# Fitting a minibinder to hypoxanthine phosphoribosyltransferase

How does a small helical protein grip a surface where oily, aromatic and charged side chains lie close together? Covering nonpolar groups is favorable, but taking water away from a polar group has a cost unless a new partner replaces it. A 65-residue minibinder faces this problem on hypoxanthine phosphoribosyltransferase from Candidatus Coatesbacteria, at a site made mostly of strands and loops.

Target sequence: MNSNIKIKLALDRDAIHQRVNEMGRDISADFKGKDFLLVGVLKGSVCFIADLMRALEVPYTLDFIGVSTYREGTTPSGRVEITYDLQSNFKDRDLLIVEDIVDTGITLDYLLGQLKVRGAKSIAVATLLNKKERRKIDVKTDYVGFEVENKFYVGYGLDYKGMYRHLPFLATLEN

Starting binder: NEDREEMKNFTRQLAEFALKSGDLYDMSAVALAAKFVGTPEEVQAFLDENFTPEQKAHIERYLRR

Predicted structure:
Amino acid sequence: MNSNIKIKLALDRDAIHQRVNEMGRDISADFKGKDFLLVGVLKGSVCFIADLMRALEVPYTLDFIGVSTYREGTTPSGRVEITYDLQSNFKDRDLLIVEDIVDTGITLDYLLGQLKVRGAKSIAVATLLNKKERRKIDVKTDYVGFEVENKFYVGYGLDYKGMYRHLPFLATLEN
Amino acid sequence: NEDREEMKNFTRQLAEFALKSGDLYDMSAVALAAKFVGTPEEVQAFLDENFTPEQKAHIERYLRR
């Protein structure tokens, strides 16, 4: 733990809300006439999806999916596991996956593959933050809130040591 | 421990950001974060150090809910 860690504002509340409203309009235009499932990826998407669903101008059904990457003893495994599955029947339905951040793409790739095999008609992705520099797997991101630098983000659903998810803005940890 | 002190420092830096925005909700959210990591005495010192009496009154109404 380095005492030199500094914190900076990344995105204030107004910037986030303006962008989420823009995304809501874009998604609504593209999904007009579709009976789609809006899927939040727990837990980080909680703030984003809450604002996004109020910005959508078309009907949808809300659901959530939870995943974990730390299920093998005390060491990181690199494996992705579904810890809370969709409650809705999504076979032959259009899905919009809502993520807080996509960095390596590993989690998202796992989810897209699983839901495709299980019979989703189509799957689109909305992410609030896109950290392309960290990308290890090429995954599509159909709606991107912000293209961001390779930094650690906290707030608006994103935690630091289980805390700060409630902050209405995003901050970064700097070196 | 070091984790607790680090999080107090993190929360202190967040207060600077909320003050620059001038938004009472941002200030209240940061004050709530301070309660996660500090004793009641530390939280009171944090509020006194960072906020005006008017801002503290608003924050305290928010935290009471």

Nothing here is measured in a lab: the structures are computed, and each outcome is a model's judgement of the interface. Every mutation is made in the binder, on the running best.

## 1. Position 14

What does L to F at position 14, in helix 1, do to the starting design? It brings a predicted gain and becomes the running best. The model cannot place the starting binder reliably, but now binder F14 nestles among target I7, V154, Y164, L167, F169 and A171. A broad ring probably fills this hydrophobic patch better than leucine does.

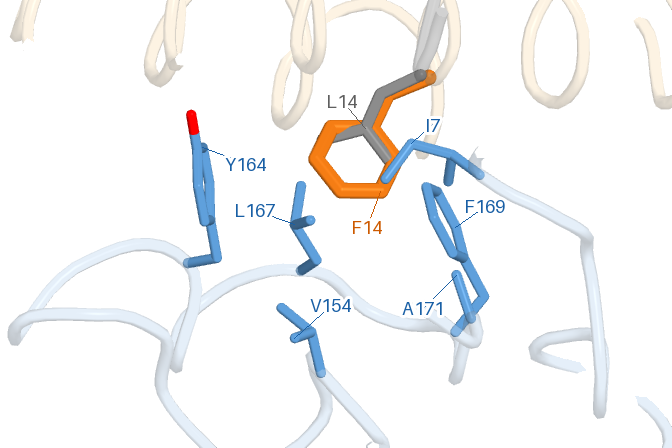
L to F at position 14 near target I7, V154, Y164 and F169, with the old side chain gray, the new one orange and target residues blue. Dashes in these pictures mark polar contacts in a single prediction; the description keeps to bonds found in a majority of the models.

## 2. Position 29

How does helix 2 respond to A to H at position 29? The design comes out behind in the prediction, so alanine stays. Binder A29 makes a backbone hydrogen bond to target H166 and rests against target P168. With histidine, the binding pose becomes uncertain, perhaps because the ring crowds this close approach.

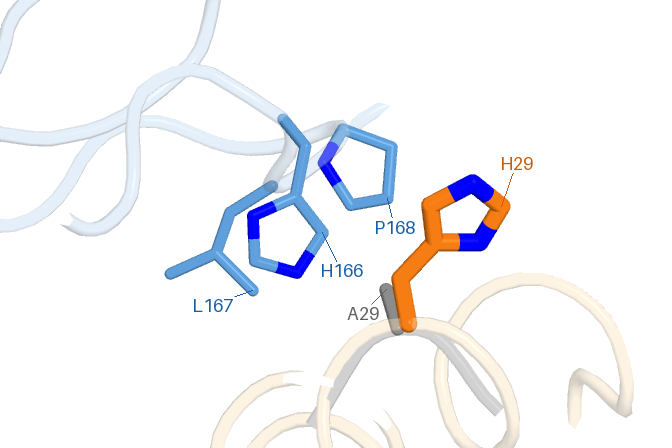
A to H at position 29, with target H166, L167 and P168.

## 3. Position 17

What follows from F to V at position 17, in helix 1? The predicted effect is positive, and valine is carried forward. Binder F17 touches target I7, K8, L9 and F169, while V17 keeps only L9 and F169.

Elsewhere, binder D26 trades its salt bridge with target R13 for contact with target F169, binder V37 reaches target M163, and binder F14 leaves target A171. The smaller side chain may let both helices settle differently.

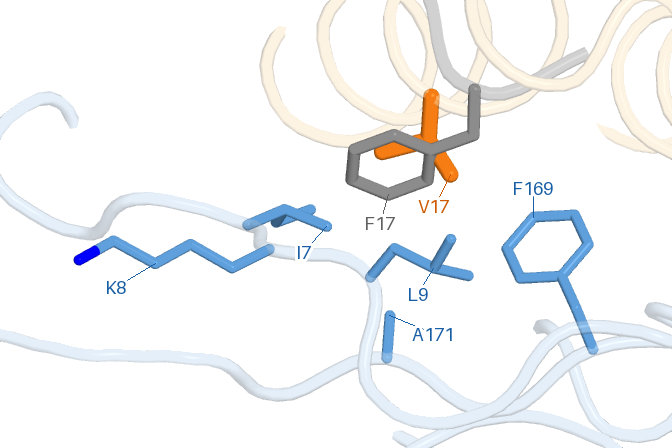
F to V at position 17, with target I7, K8, L9 and F169.

## 4. Position 25

Does Y to L at position 25, in helix 2, matter? It gives a predicted loss and is dropped. Binder Y25 grazes target R13 and P168, whereas leucine brushes only R13. Binder F10 also loses contact with target Y164, but such small changes do not clearly explain the result.

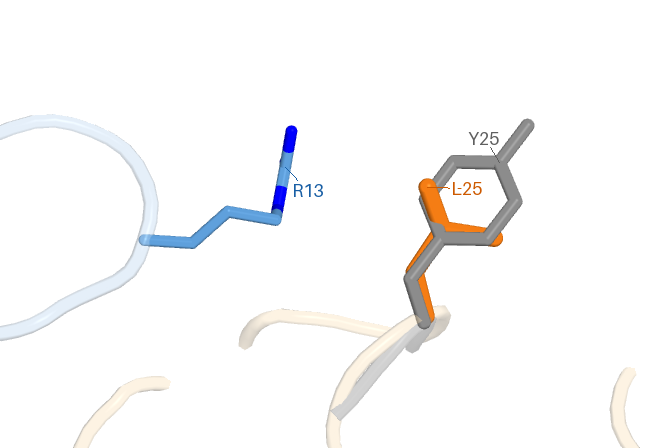
Y to L at position 25, beside target R13.

## 5. Positions 14 and 33

What happens with F to E at position 14 and A to G at position 33? The design falls far behind in the prediction and is discarded. Binder F14 had covered the hydrophobic patch and A33 had touched target Y164; now no dependable pose emerges. Burying a carboxylate is costly and glycine can loosen a helix, so either mutation could be responsible.

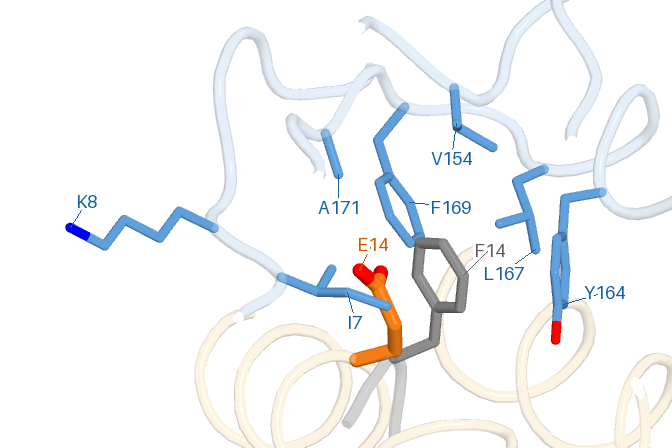
F to E at position 14, laid onto the earlier design's pose, with target I7, V154, Y164 and F169.

## 6. Positions 6 and 29

How about E to I at position 6 with A to L at position 29? The predicted loss is large, and neither is kept. In helix 1, binder E6 hydrogen-bonds to target Y160 and forms a salt bridge with target K161. Isoleucine still touches Y160 but can make neither bond.

Binder L29 keeps the backbone bond to target H166, while its packing shifts from target L167 to H166. Binder V30 and V37 lose target F169 and M163, respectively. Lost polar bonds and added bulk may both contribute.

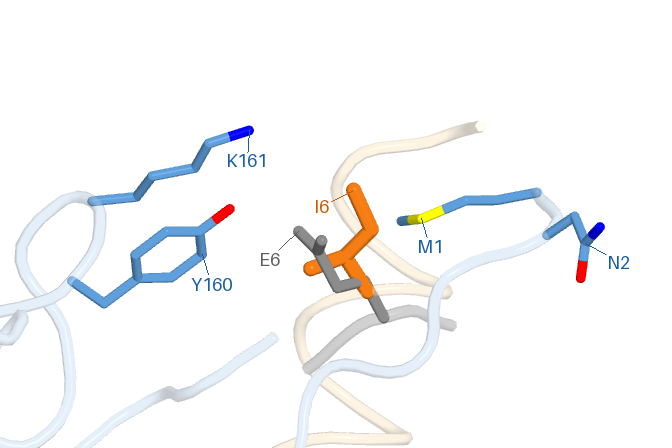
E to I at position 6, with target Y160 and K161.

## 7. Positions 3 and 6

What if D to N at position 3 accompanies E to Y at position 6? This design is much less likely to bind, by the model, and is set aside. Binder D3 and E6 both pair with the positive charge of target K161. The neutral replacements leave the pose unresolved, suggesting that this pairing helps locate helix 1, though neither mutation is tested alone.

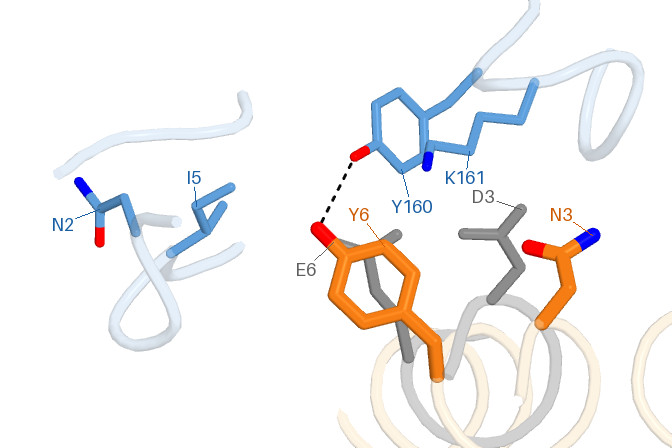
D to N at position 3 and E to Y at position 6, with target I5, Y160 and K161.

## 8. Positions 17 and 26

Where do V to T at position 17 and D to L at position 26 lead? The predicted effect is strongly negative, so the running best stands. Binder V17 had touched target L9 and shared target F169 with binder D26; the new design has no reliable placement. Threonine brings a hydroxyl to an oily spot and leucine removes a charge near target R13, either of which might hurt.

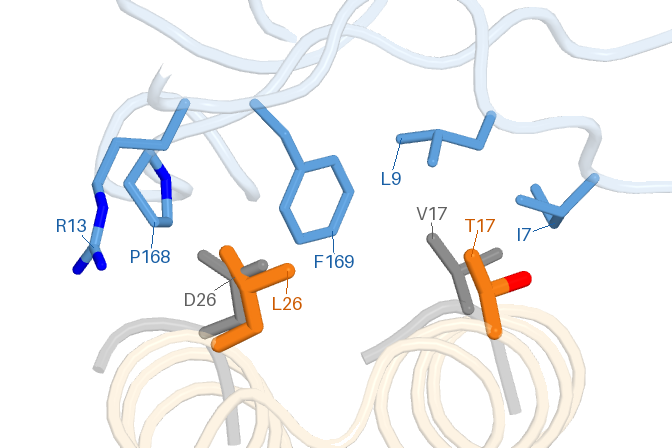
V to T at position 17 and D to L at position 26, with target L9, R13 and F169.

## 9. Positions 30 and 36

How does helix 2 take V to I at position 30 and F to L at position 36? The pair comes out behind in the prediction and is dropped. Binder I30 keeps valine's contact with target F169 and adds target L167. Binder L36 touches target M163, as phenylalanine did. These contacts do not explain the loss.

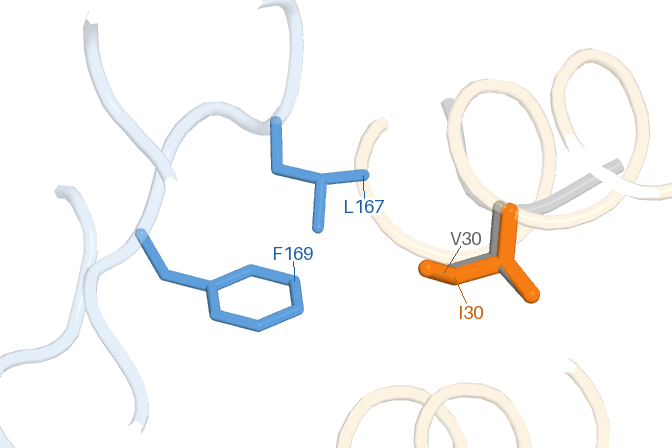
V to I at position 30, with target L167 and F169.

## 10. Positions 14 and 26

What comes of F to L at position 14 with D to V at position 26? The result is a predicted loss, and neither is retained. Binder L14 holds most of the ring's contacts but misses target V154. Binder V26 touches target F169 as aspartate did, while binder V37 loses target M163. A less completely filled patch is one plausible cause.

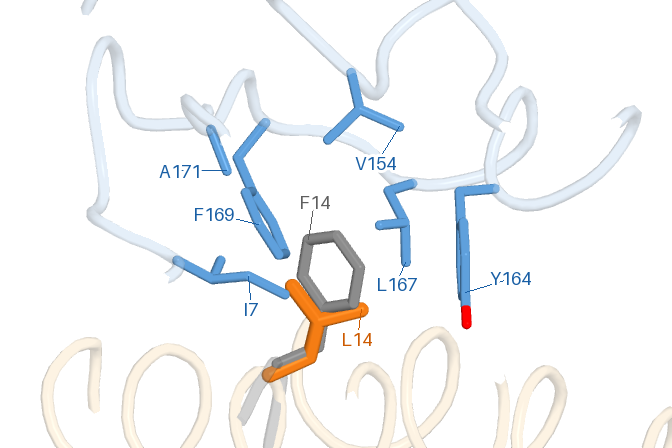
F to L at position 14, with target I7, V154, Y164 and L167.

## 11. Position 14

And F to L at position 14 by itself? It comes out far behind in the prediction, so F14 stays. Leucine again misses target V154. Binder F10 shifts from target I5 to V154, and binder V17 picks up target I7 and K8, apparently without making up for the ring. The valine at position 26 in the previous design seems to soften the loss, for reasons the contacts leave unclear.

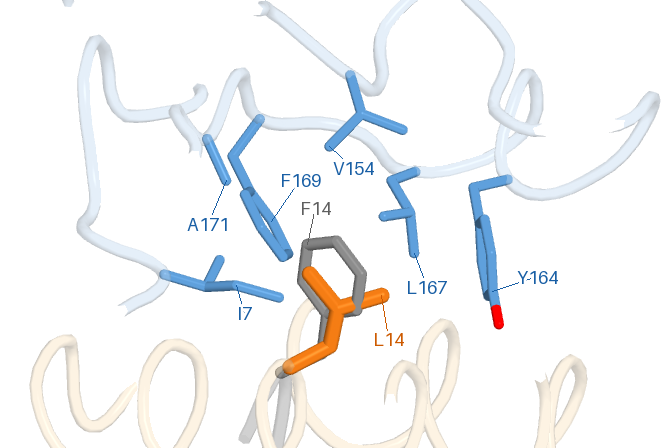
F to L at position 14, with target V154, L167, F169 and A171.

## 12. Position 33

What does A to L at position 33 do in helix 2? It causes a large predicted loss and is rejected. Binder A33 sets its methyl group against target Y164, and with leucine the model finds no convincing arrangement. There is probably too little room for the longer side chain.

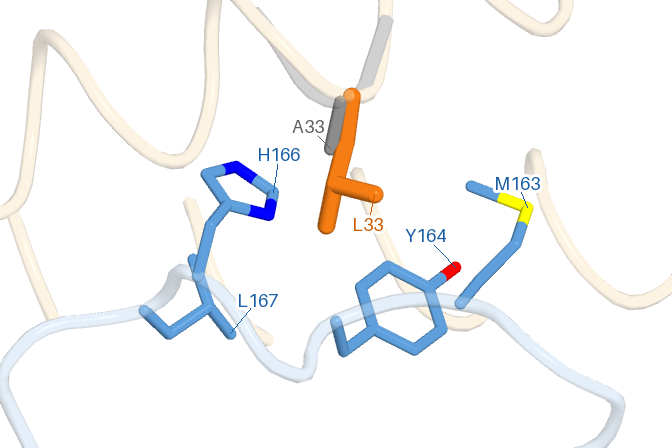
A to L at position 33, laid onto the earlier design's pose, with target M163, Y164, H166 and L167.

## 13. Positions 7 and 10

How does helix 1 fare with M to F at position 7 and F to I at position 10? The design comes out ahead in the prediction and becomes the running best. Binder F7 keeps methionine's contacts with target Y160, K161, M163 and Y164, including the backbone hydrogen bond to Y164. Binder I10 retains target I5, I7, Y160 and Y164 but gives up L173.

Binder F14 regains target A171, and binder D26 recovers its salt bridge with target R13. Moving the ring one helical turn may improve the overall fit, though the credit belongs to the pair.

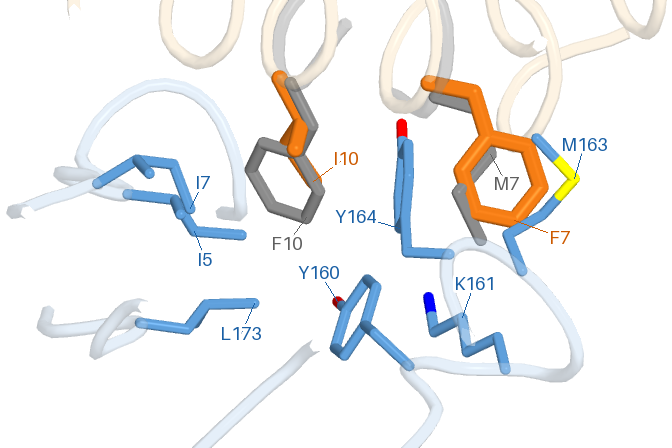
M to F at position 7 and F to I at position 10, with target I5, I7, Y160, M163 and Y164.

## 14. Position 30

What does V to I at position 30 do alone? The predicted effect is negative, and valine remains. Isoleucine again adds target L167 to the contact with target F169. The extra bulk might disturb the seating of helix 2, although the contacts show no clear cause.

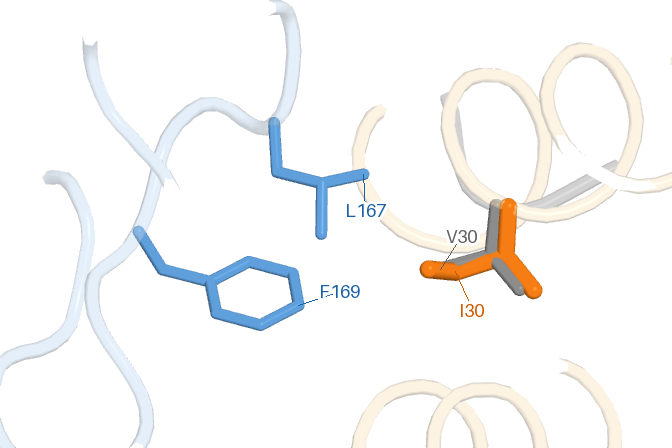
V to I at position 30, beside target L167 and F169.

## 15. Positions 25 and 36

What about Y to D at position 25 with F to Q at position 36? The design is more likely to bind, by the model, and both are carried forward. Binder Y25 had been lying against target R13, which D25 only skims, and binder Q36 preserves the contact with target M163. Aspartate may benefit from arginine's nearby charge, and glutamine may suit a partly exposed edge, but their effects cannot be separated.

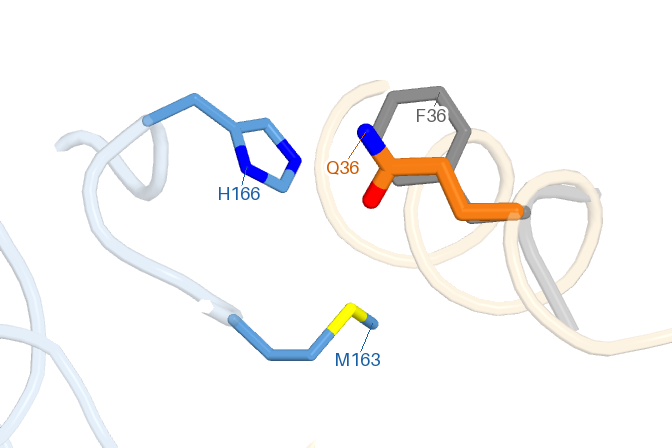
F to Q at position 36, with target M163 and H166.

## 16. Positions 14 and 32

What follows F to R at position 14 with L to K at position 32? The predicted loss is large, and both are discarded. Binder F14 had occupied the hydrophobic patch and L32 had leaned on target H166; now the pose is uncertain. As with glutamate, a charge at position 14 probably suits the patch poorly, though lysine may share the blame.

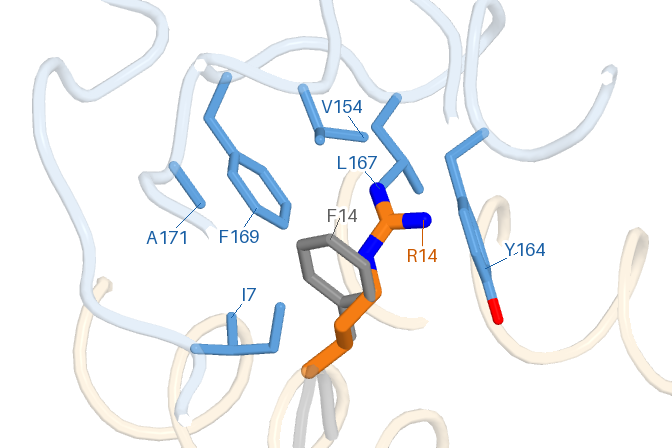
F to R at position 14, laid onto the earlier design's pose, with target I7, V154, Y164 and F169.

## What this target wants

Design 15 is the overall best, far ahead of the start in the prediction and with a confidently modelled interface. Its mutations give the binder F7, I10, F14, V17, D25 and Q36.

Final binder: NEDREEFKNITRQFAEVALKSGDLDDMSAVALAAKQVGTPEEVQAFLDENFTPEQKAHIERYLRR

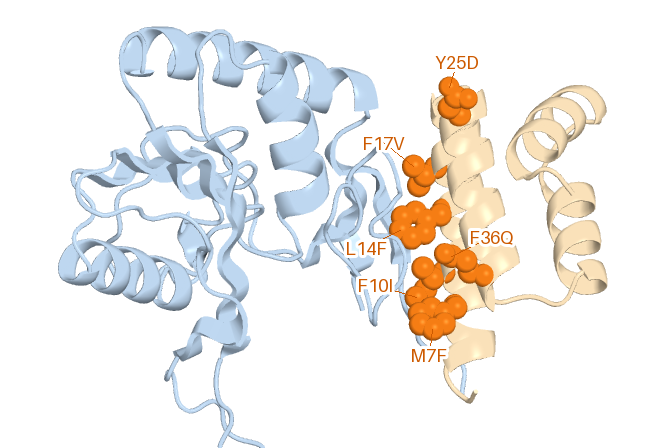
The whole final complex, with the target pale blue, the binder pale orange and side chains that differ from the start as orange spheres.

The predictions favor a hydrophobic center built on binder F14, against target I7, V154, Y164, L167, F169 and A171. Along helix 1, they favor a compact V17 by target L9, and the F7 and I10 pair by target Y160 and Y164.

Around this center, the favored design supplies polar partners. Acidic binder D3 and E6 meet target K161, while binder D23 and D26 meet target R13. Binder T11 hydrogen-bonds to target Y164, and binder Q13 to the backbone of target I5 and I7.

On helix 2, the predictions favor small residues: A29 by target H166, A33 by target Y164, and valine over isoleucine at position 30. Binder L32 covers target H166, binder Q36 and V37 meet target M163, and the polar pair D25 and Q36 is preferred to the original aromatics.

They argue against leucine at position 14 or 25 and extra bulk at 29, 30 or 33. With less certainty, because those mutations come in pairs, they also discourage a charge at position 14 and removing the acids that face target K161.